Antibody Fv mutations against the bacterial toxin HigB-1

Target, HigB-1 (residues written without a prefix): MRFVIVSKKSLALYTELKGAERYPPGIVDAFFDAIAMIDAIQDDKELLAFRGYHFEKLKGKLKAFHSLRLNKQYRLLVKLLEDGEGKYFEIADIDDYH

Starting Fv (heavy chain H: and light chain L:, each numbered sequentially): VH: EVQLQESGPSLVKPSQTLSLTCSVTGDSKLIYKWNWIRKFPGNKLEYMGYISKDGRLNYSPSLKSRISITRDTSKNQHYLQLNSVTSEDTATYYCASFDFRYGSGFSYWGQGTTLTVSS VL: DIVMTQSHKFMSTSVGHRVSITCKASQDVDDQLAWYQQKPGQSPKLLIYWLSLRHTGVPDRFTGSGSGTDFTLTISNVQSEDLADYFCQQKYDSTPTFGGGTKLEIK

Computed backbone of the complex, before any changes:
Amino acid sequence: MRFVIVSKKSLALYTELKGAERYPPGIVDAFFDAIAMIDAIQDDKELLAFRGYHFEKLKGKLKAFHSLRLNKQYRLLVKLLEDGEGKYFEIADIDDYH
Amino acid sequence: EVQLQESGPSLVKPSQTLSLTCSVTGDSKLIYKWNWIRKFPGNKLEYMGYISKDGRLNYSPSLKSRISITRDTSKNQHYLQLNSVTSEDTATYYCASFDFRYGSGFSYWGQGTTLTVSS
Amino acid sequence: DIVMTQSHKFMSTSVGHRVSITCKASQDVDDQLAWYQQKPGQSPKLLIYWLSLRHTGVPDRFTGSGSGTDFTLTISNVQSEDLADYFCQQKYDSTPTFGGGTKLEIK
């Protein structure tokens, strides 16, 4: 599916590996894997079969977001949006949610 | 289904470079990393490294000075080179891959190729 | 590196019995744990991924459990075809590591 990276931190991490030292090495790897997964799928419903990622819509302050679990401490915040060309993901920040 | 197969020489002399090829057949759409793993005669598995679909490399720290992983996307092949081998590099070498559905585990393995370094 | 330890190198059982193979990580690996079966003369096969999920075609007598640092592969109603090596593996960090293996013998 189409995606866009809207966070300056996440864009710099994705394009330049800038700021990677802020995270455990496994989290940086999981960040790239999650984006590669989004790029490879045809529809967001496929994520329901990827049980380890726990694709879910968030509540409260983050109710505009879905999350993809990276590990027990970190998640990737995304928005599932639609335009004239169909559904796409807006990729925000890696969130420390514990 | 996806199939992986290793190929290359079965014997290499000490101090030389071992070179192995992994050939991939079938639908690799959900594969994003191509890995090399070896099993020593003592039954221990060692992760060696990967190349990703977007060209990122990751090498095991113990091998980082000697290892090179490359790919040829037109042939659907990826390659292992290990420099300056010793008898301690005698092992069965596997190529293996992650699938997004099974991201904590290697879902596909080649048959393995046994490579001996003469002492 | 994260060290994965399988304390039993060998285990012996009989058909129809239950066996538990243990694995300990040197640090918390979350649910980033897999189990492999390797039969004589074959490549490793993925049994369990993300701690407890069975790979396609794996019988439900294979069960993964545990948390954080302590993990168990349980084989109930052991069959003669279960003669194999069993390995745990973590992918919590960027360098996967494997346990030393446990050889299961069937009497």

All structures and binding effects described here were computed, and none were measured.

1. The first variant was H:D54V + H:R56S + L:D28A + L:S94F, with the starting Fv as the template. H:D54 had grazed the target's F32, H:R56 had packed on F32 and formed a salt bridge with D29, L:D28 had paired with K72, and L:S94 had rested on P25. The predicted interface was much less stable. H:V54 packed on F32 and L:F94 on P25 and G26, but both replaced salt bridges vanished, the pose shifted, and H:K33 lost D29. Weaker pairing with D29 was a plausible cause, though the mutations could not be judged separately.

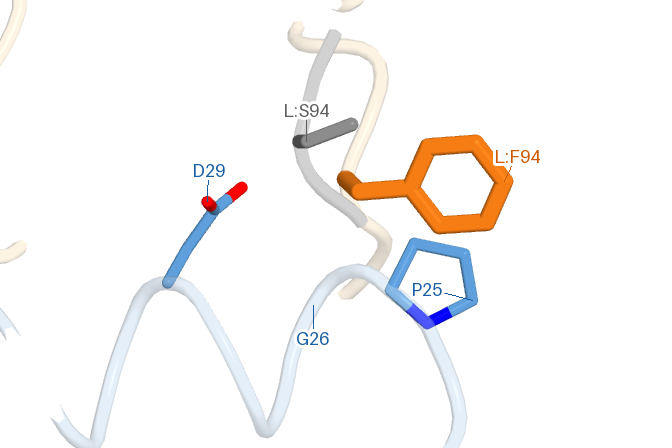
L:S94F beside P25, G26 and D29, with the old side chain gray, the new one orange and target residues blue. In every panel, a dashed line is a polar contact in that particular model; the text counts only contacts that most of the models share.

2. L:D31T replaced an aspartate in CDR-L1 that had formed a salt bridge with R69. Predicted recognition of the target was intact, and the template stayed as it was. The threonine only brushed R69. Neighboring L:D30 also paired with that arginine, which may have made this bridge redundant.

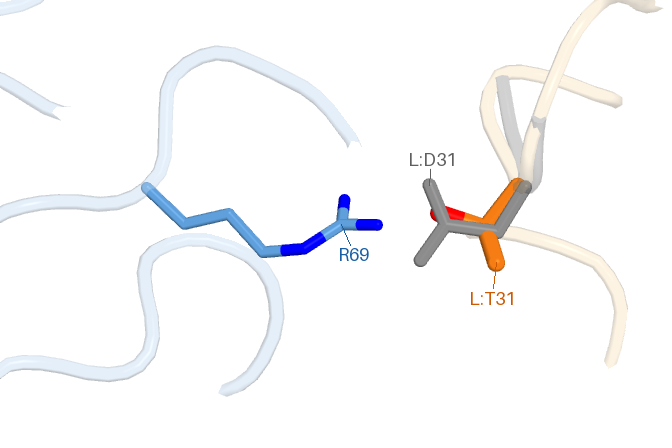
L:D31T with the target's R69.

3. L:W50E exchanged a CDR-L2 tryptophan that had lain against G52. The computed verdict for binding was no real change, so the template was kept. Glutamate still packed on G52, although H:Y32 lost its hydrogen bond to D33 elsewhere. This contact apparently did not need a large aromatic ring.

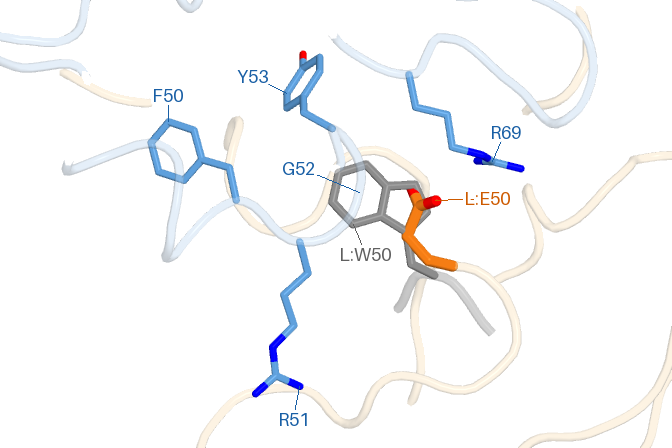
L:W50E with the target's F50, R51, G52, Y53 and R69.

4. L:D31L put a hydrophobic residue in place of the same aspartate that had paired with R69. The modelled interface was about as stable as before, and the mutation was not adopted. Leucine packed against the arginine. Together with the threonine result, this suggested that position L:31 did not require a negative charge.

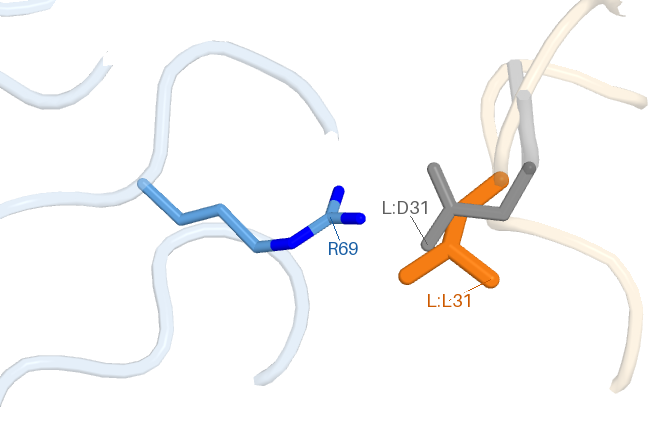
L:D31L with the target's R69.

5. L:D93Y changed a CDR-L3 residue that had made only glancing contact with G26. Recognition was predicted to be about the same, leaving the template unchanged. The tyrosine packed on P25. Aromatic rings often sit well against proline, but this contact was perhaps too peripheral to matter.

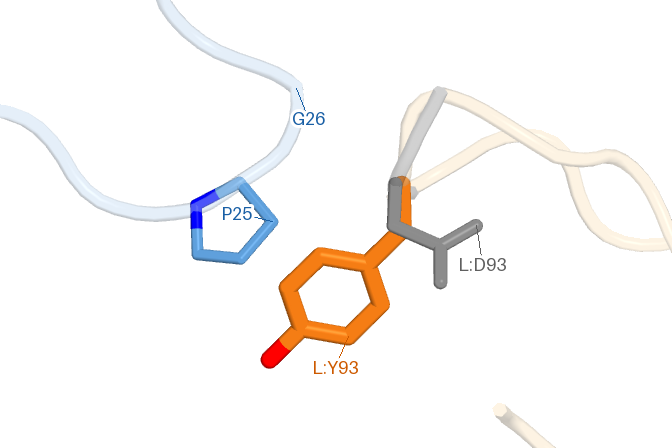
L:D93Y with the target's P25 and G26.

6. H:K33H replaced the CDR-H1 lysine that had formed salt bridges with both D29 and D33. The prediction was impaired binding, and the lysine stayed. Histidine offered only a hydrogen bond to D33, and L:K91 also lost its bridge to D29. Being shorter and mostly uncharged, histidine was probably a poor substitute beside this acidic stretch of helix.

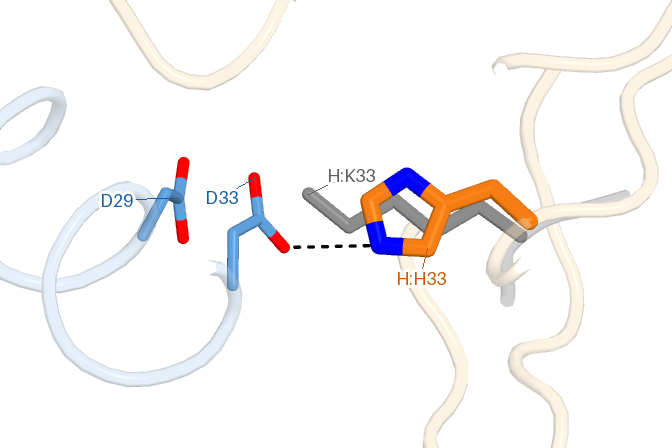
H:K33H with the target's D29 and D33.

7. L:D28A, this time alone, removed the CDR-L1 carboxylate that had paired with K72. The interface was computed to be roughly as stable as the template's, which was retained. Alanine made no lasting contact. L:D30 traded its R69 bridge for a hydrogen bond to N71, and L:D31 packed on K72, so the loop seemed able to compensate. This mutation alone was therefore unlikely to explain variant 1.

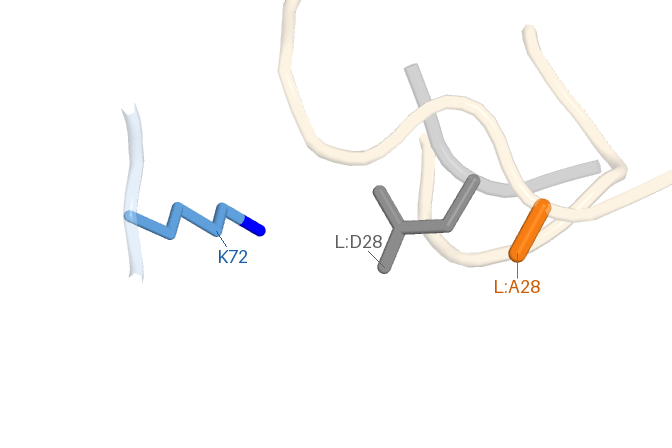
L:D28A with the target's K72.

8. Next came H:Y32W + H:Y50N + L:L53R + L:D93E. H:Y32 had packed on and hydrogen-bonded to D33, H:Y50 had hydrogen-bonded to D29, L:L53 had packed on R51, and L:D93 had skimmed G26. Predicted recognition was poorer, and the set was dropped. H:W32 and L:E93 kept the old contacts, but H:N50 no longer reached the target and L:R53 placed a positive charge near R51. The lost hydrogen bond and the charge repulsion were both reasonable suspects.

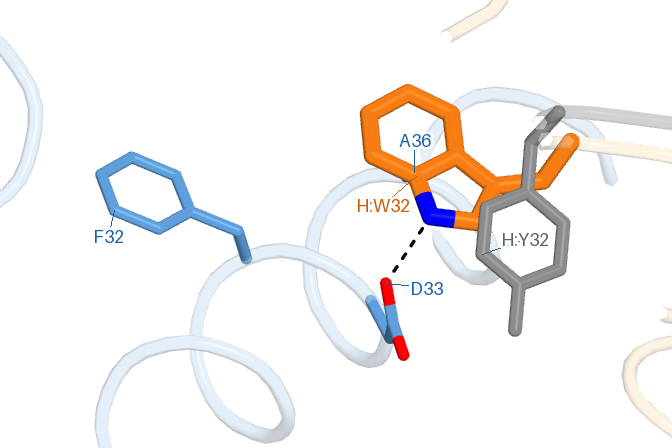
H:Y32W with the target's F32, D33 and A36.

9. H:K29L + H:Y32M + H:K33L + L:D28N altered both CDR1 loops. H:K29 had lightly touched A40 and Q42, H:Y32 had engaged D33, H:K33 had bridged D29 and D33, and L:D28 had paired with K72. Binding was predicted to be severely impaired, and the template stood. The Fv could not be placed reliably, so there were no new contacts to interpret. Putting nonpolar side chains opposite D29 and D33 was a likely contributor, consistent with variant 6.

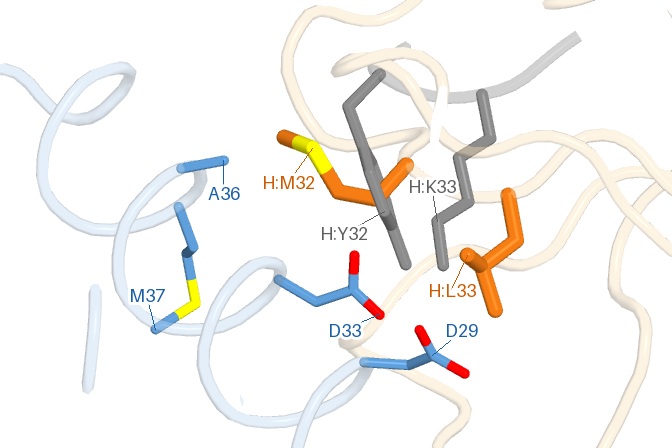
H:Y32M and H:K33L with the target's D29, D33, A36 and M37.

10. In H:D54K + H:F100W + L:D31F + L:D93G, the most engaged original residue was H:F100, which had packed on A36, M37, A40 and F50 from CDR-H3. H:D54 had grazed F32, L:D31 had paired with R69, and L:D93 had grazed G26. The modelled interface was less stable, and none of these mutations was kept. H:W100 held M37, A40 and F50 but lost A36, while L:F31 packed on G52 and R69. H:K54 and L:G93 made only faint contact. Tryptophan may have fitted the hydrophobic patch less well, but it was never tested alone.

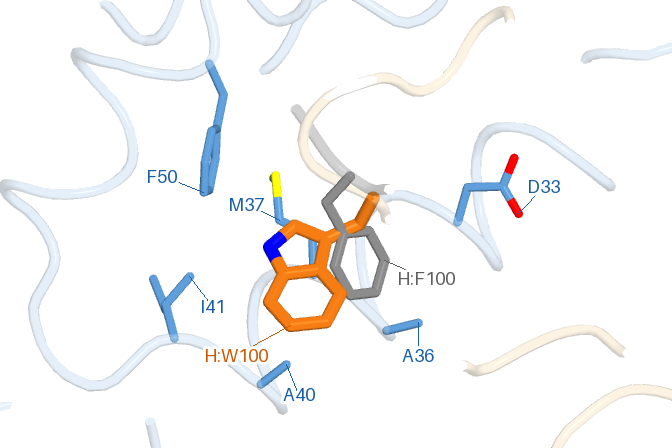
H:F100W with the target's D33, A36, M37, A40, I41 and F50.

11. H:Y32N + H:K33I + H:R56N + H:F100I spanned the heavy-chain CDRs. H:Y32, H:K33 and H:R56 had supplied polar contacts to D29 and D33, while H:F100 had covered the patch around M37 and F50. Predicted recognition was far poorer, so the template was unchanged. No trustworthy binding pose emerged. Removing positive charges and aromatic packing together probably left too little to anchor the Fv.

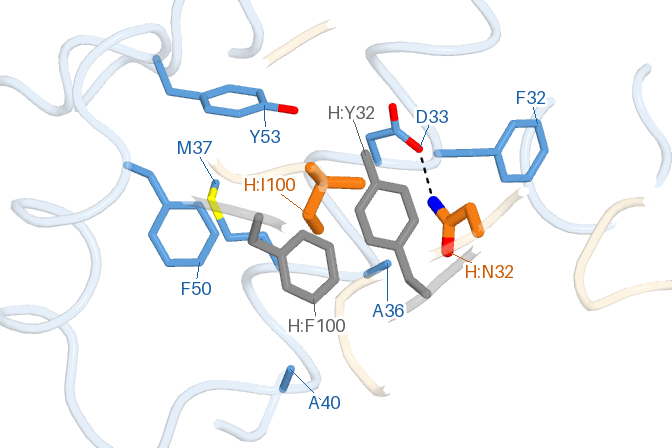
H:F100I and H:Y32N with the target's F32, D33, A36, M37, A40, F50 and Y53.

12. H:R56D reversed the charge of the CDR-H2 arginine that had bridged to D29 and packed on F32. The computed verdict was impairment, and the arginine was retained. Aspartate made no steady contact, and the distant L:D28–K72 and L:D30–R69 bridges also disappeared. A short acidic side chain presumably could neither cover F32 nor sit comfortably near D29. The loss of arginine may have contributed in variants 1 and 11 too.

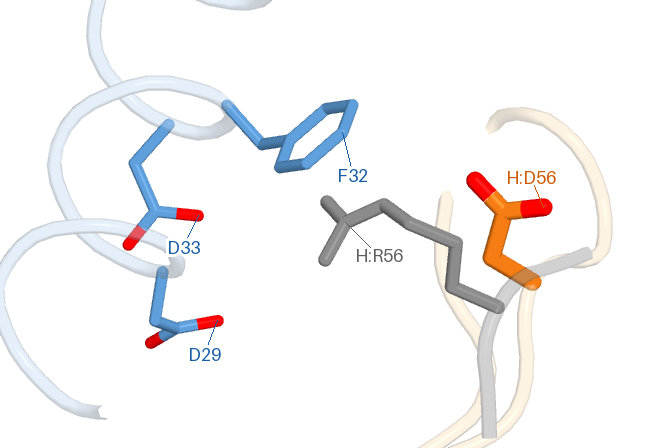
H:R56D with the target's D29, F32 and D33.

13. H:L30F + H:R101E + L:Q32F + L:S94T followed. H:L30 had lacked steady contact, H:R101 had packed on F50, L:Q32 had brushed R69 and L70, and L:S94 had packed on P25. The predicted interface was more stable, and this variant became the template. H:F30 packed on A40, I41 and F50, H:E101 stayed on F50, L:F32 packed on N71, and L:T94 only skimmed G26 and D29. H:Y32 lost its hydrogen bond to D33, and H:F100 gave up A40. The added hydrophobic coverage by H:F30 was an attractive explanation, though this variant alone could not assign credit.

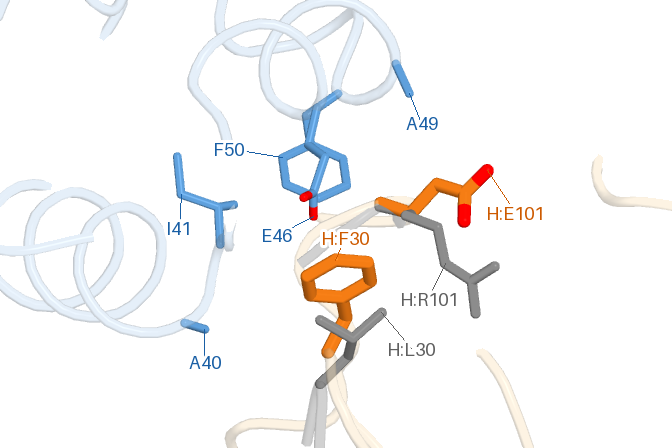
H:L30F and H:R101E with the target's A40, I41, E46, A49 and F50.

14. H:F30I replaced the new CDR-H1 phenylalanine that had packed on A40, I41 and F50. Recognition was predicted to be much poorer, and phenylalanine stayed. Isoleucine, like the original leucine, made no lasting contact with the target. Hydrophobicity alone was apparently not enough, and the ring's reach and flat face seemed to be needed. This supported a real role for H:F30 in the preceding gain.

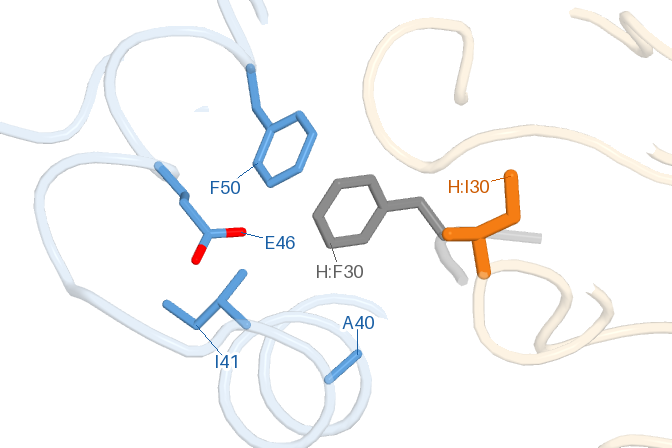
H:F30I with the target's A40, I41, E46 and F50.

15. H:G103L added a side chain at a CDR-H3 position that had made no steady contact. The prediction was improved binding, and the mutation joined the template. Leucine packed on D33 and Y53. Nearby, H:E101 left F50 for R51, forming a salt bridge, a backbone hydrogen bond and packing contacts, while H:R56 lost a bridge it had been making to D33. Leucine probably filled vacant space and helped settle the loop so that the glutamate could reach R51.

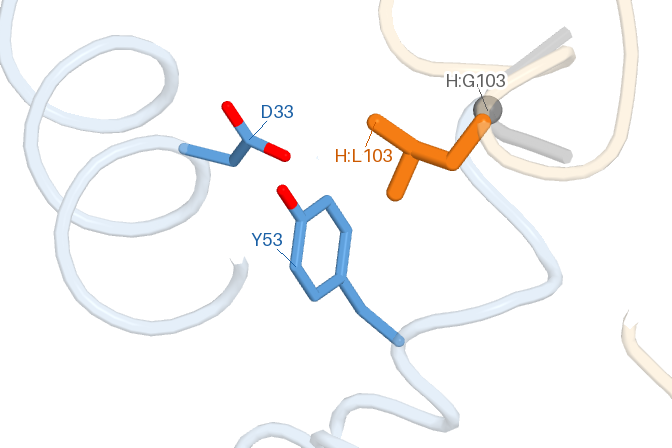
H:G103L with the target's D33 and Y53.

16. H:L103Y put an aromatic residue where leucine had packed on D33 and Y53. The modelled interface was far less stable, so leucine was kept. Tyrosine packed on D33 and hydrogen-bonded to it but lost Y53, and H:E101 abandoned R51 and returned to F50. The ring was likely too large or rigid for the loop arrangement that leucine supported. With glycine or tyrosine here, H:E101 did not engage R51.

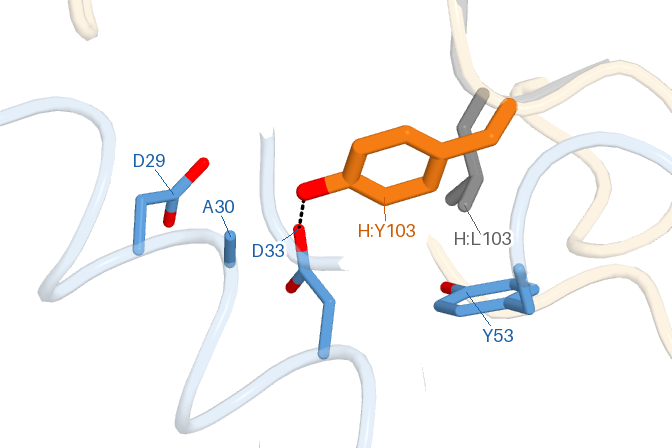
H:L103Y with the target's D29, A30, D33 and Y53.

17. L:Y49D changed a framework tyrosine that had hydrogen-bonded to R51. Predicted recognition was poorer, and the template kept its tyrosine. Despite its complementary charge, aspartate made no steady contact, probably because it was too short. H:E101 kept its salt bridge but lost its packing and backbone hydrogen bond to R51, and H:L103 lost D33. The tyrosine may have helped hold R51 in place for CDR-H3.

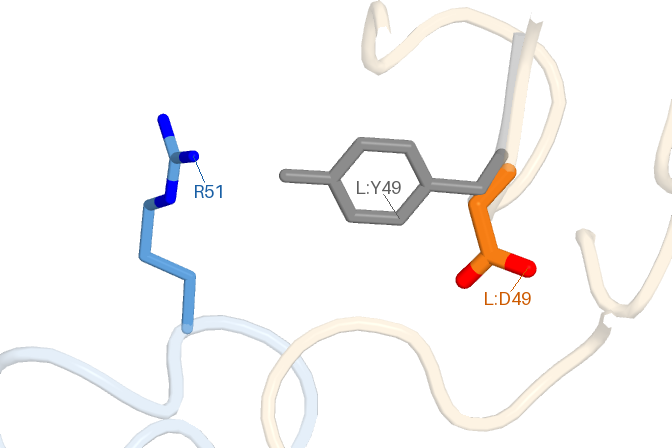
L:Y49D with the target's R51.

The best design overall was variant 15, which carried H:L30F + H:R101E + H:G103L + L:Q32F + L:S94T. It had a confidently modelled interface and was predicted to bind far better than the starting Fv.

Final Fv: VH: EVQLQESGPSLVKPSQTLSLTCSVTGDSKFIYKWNWIRKFPGNKLEYMGYISKDGRLNYSPSLKSRISITRDTSKNQHYLQLNSVTSEDTATYYCASFDFEYLSGFSYWGQGTTLTVSS VL: DIVMTQSHKFMSTSVGHRVSITCKASQDVDDFLAWYQQKPGQSPKLLIYWLSLRHTGVPDRFTGSGSGTDFTLTISNVQSEDLADYFCQQKYDTTPTFGGGTKLEIK

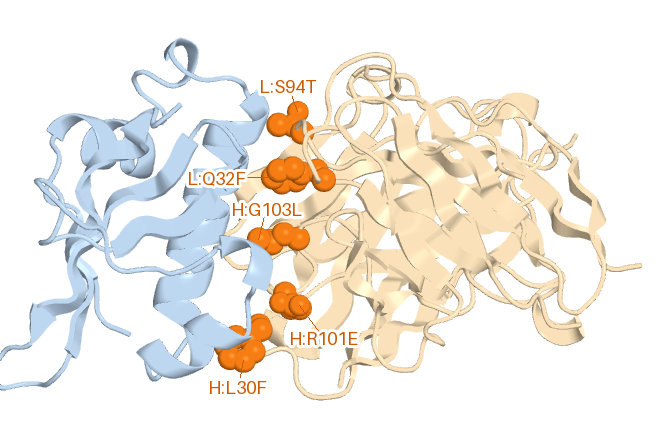
The whole final complex, with the target pale blue, the Fv pale orange and side chains that differ from the start shown as orange spheres.

Against HigB-1, the predictions favored covering the hydrophobic patch of A36, M37, A40, I41 and F50 with phenylalanines at H:30 and H:100. The evidence was clearest at H:30, where aliphatic residues failed to make steady contact, since H:100 was only changed in combinations. They also favored long, positively charged side chains at H:33, facing D29 and D33, and at H:56, beside F32 and the same acidic helix. At H:103, leucine against D33 and Y53 did better than either glycine or tyrosine. It accompanied a network around R51 involving glutamate at H:101 and tyrosine at L:49.

Single mutations at L:28, L:31, L:50 and L:93 made little predicted difference, so individual light-chain salt bridges to R69 and K72 appeared dispensable. The predictions argued against removing or reversing positive charge near D29 and D33, replacing the ring at H:30 with an aliphatic side chain, putting a bulky ring at H:103, and shortening L:49 for the sake of charge. A positive residue next to R51 was also suspect, although it was never tested alone.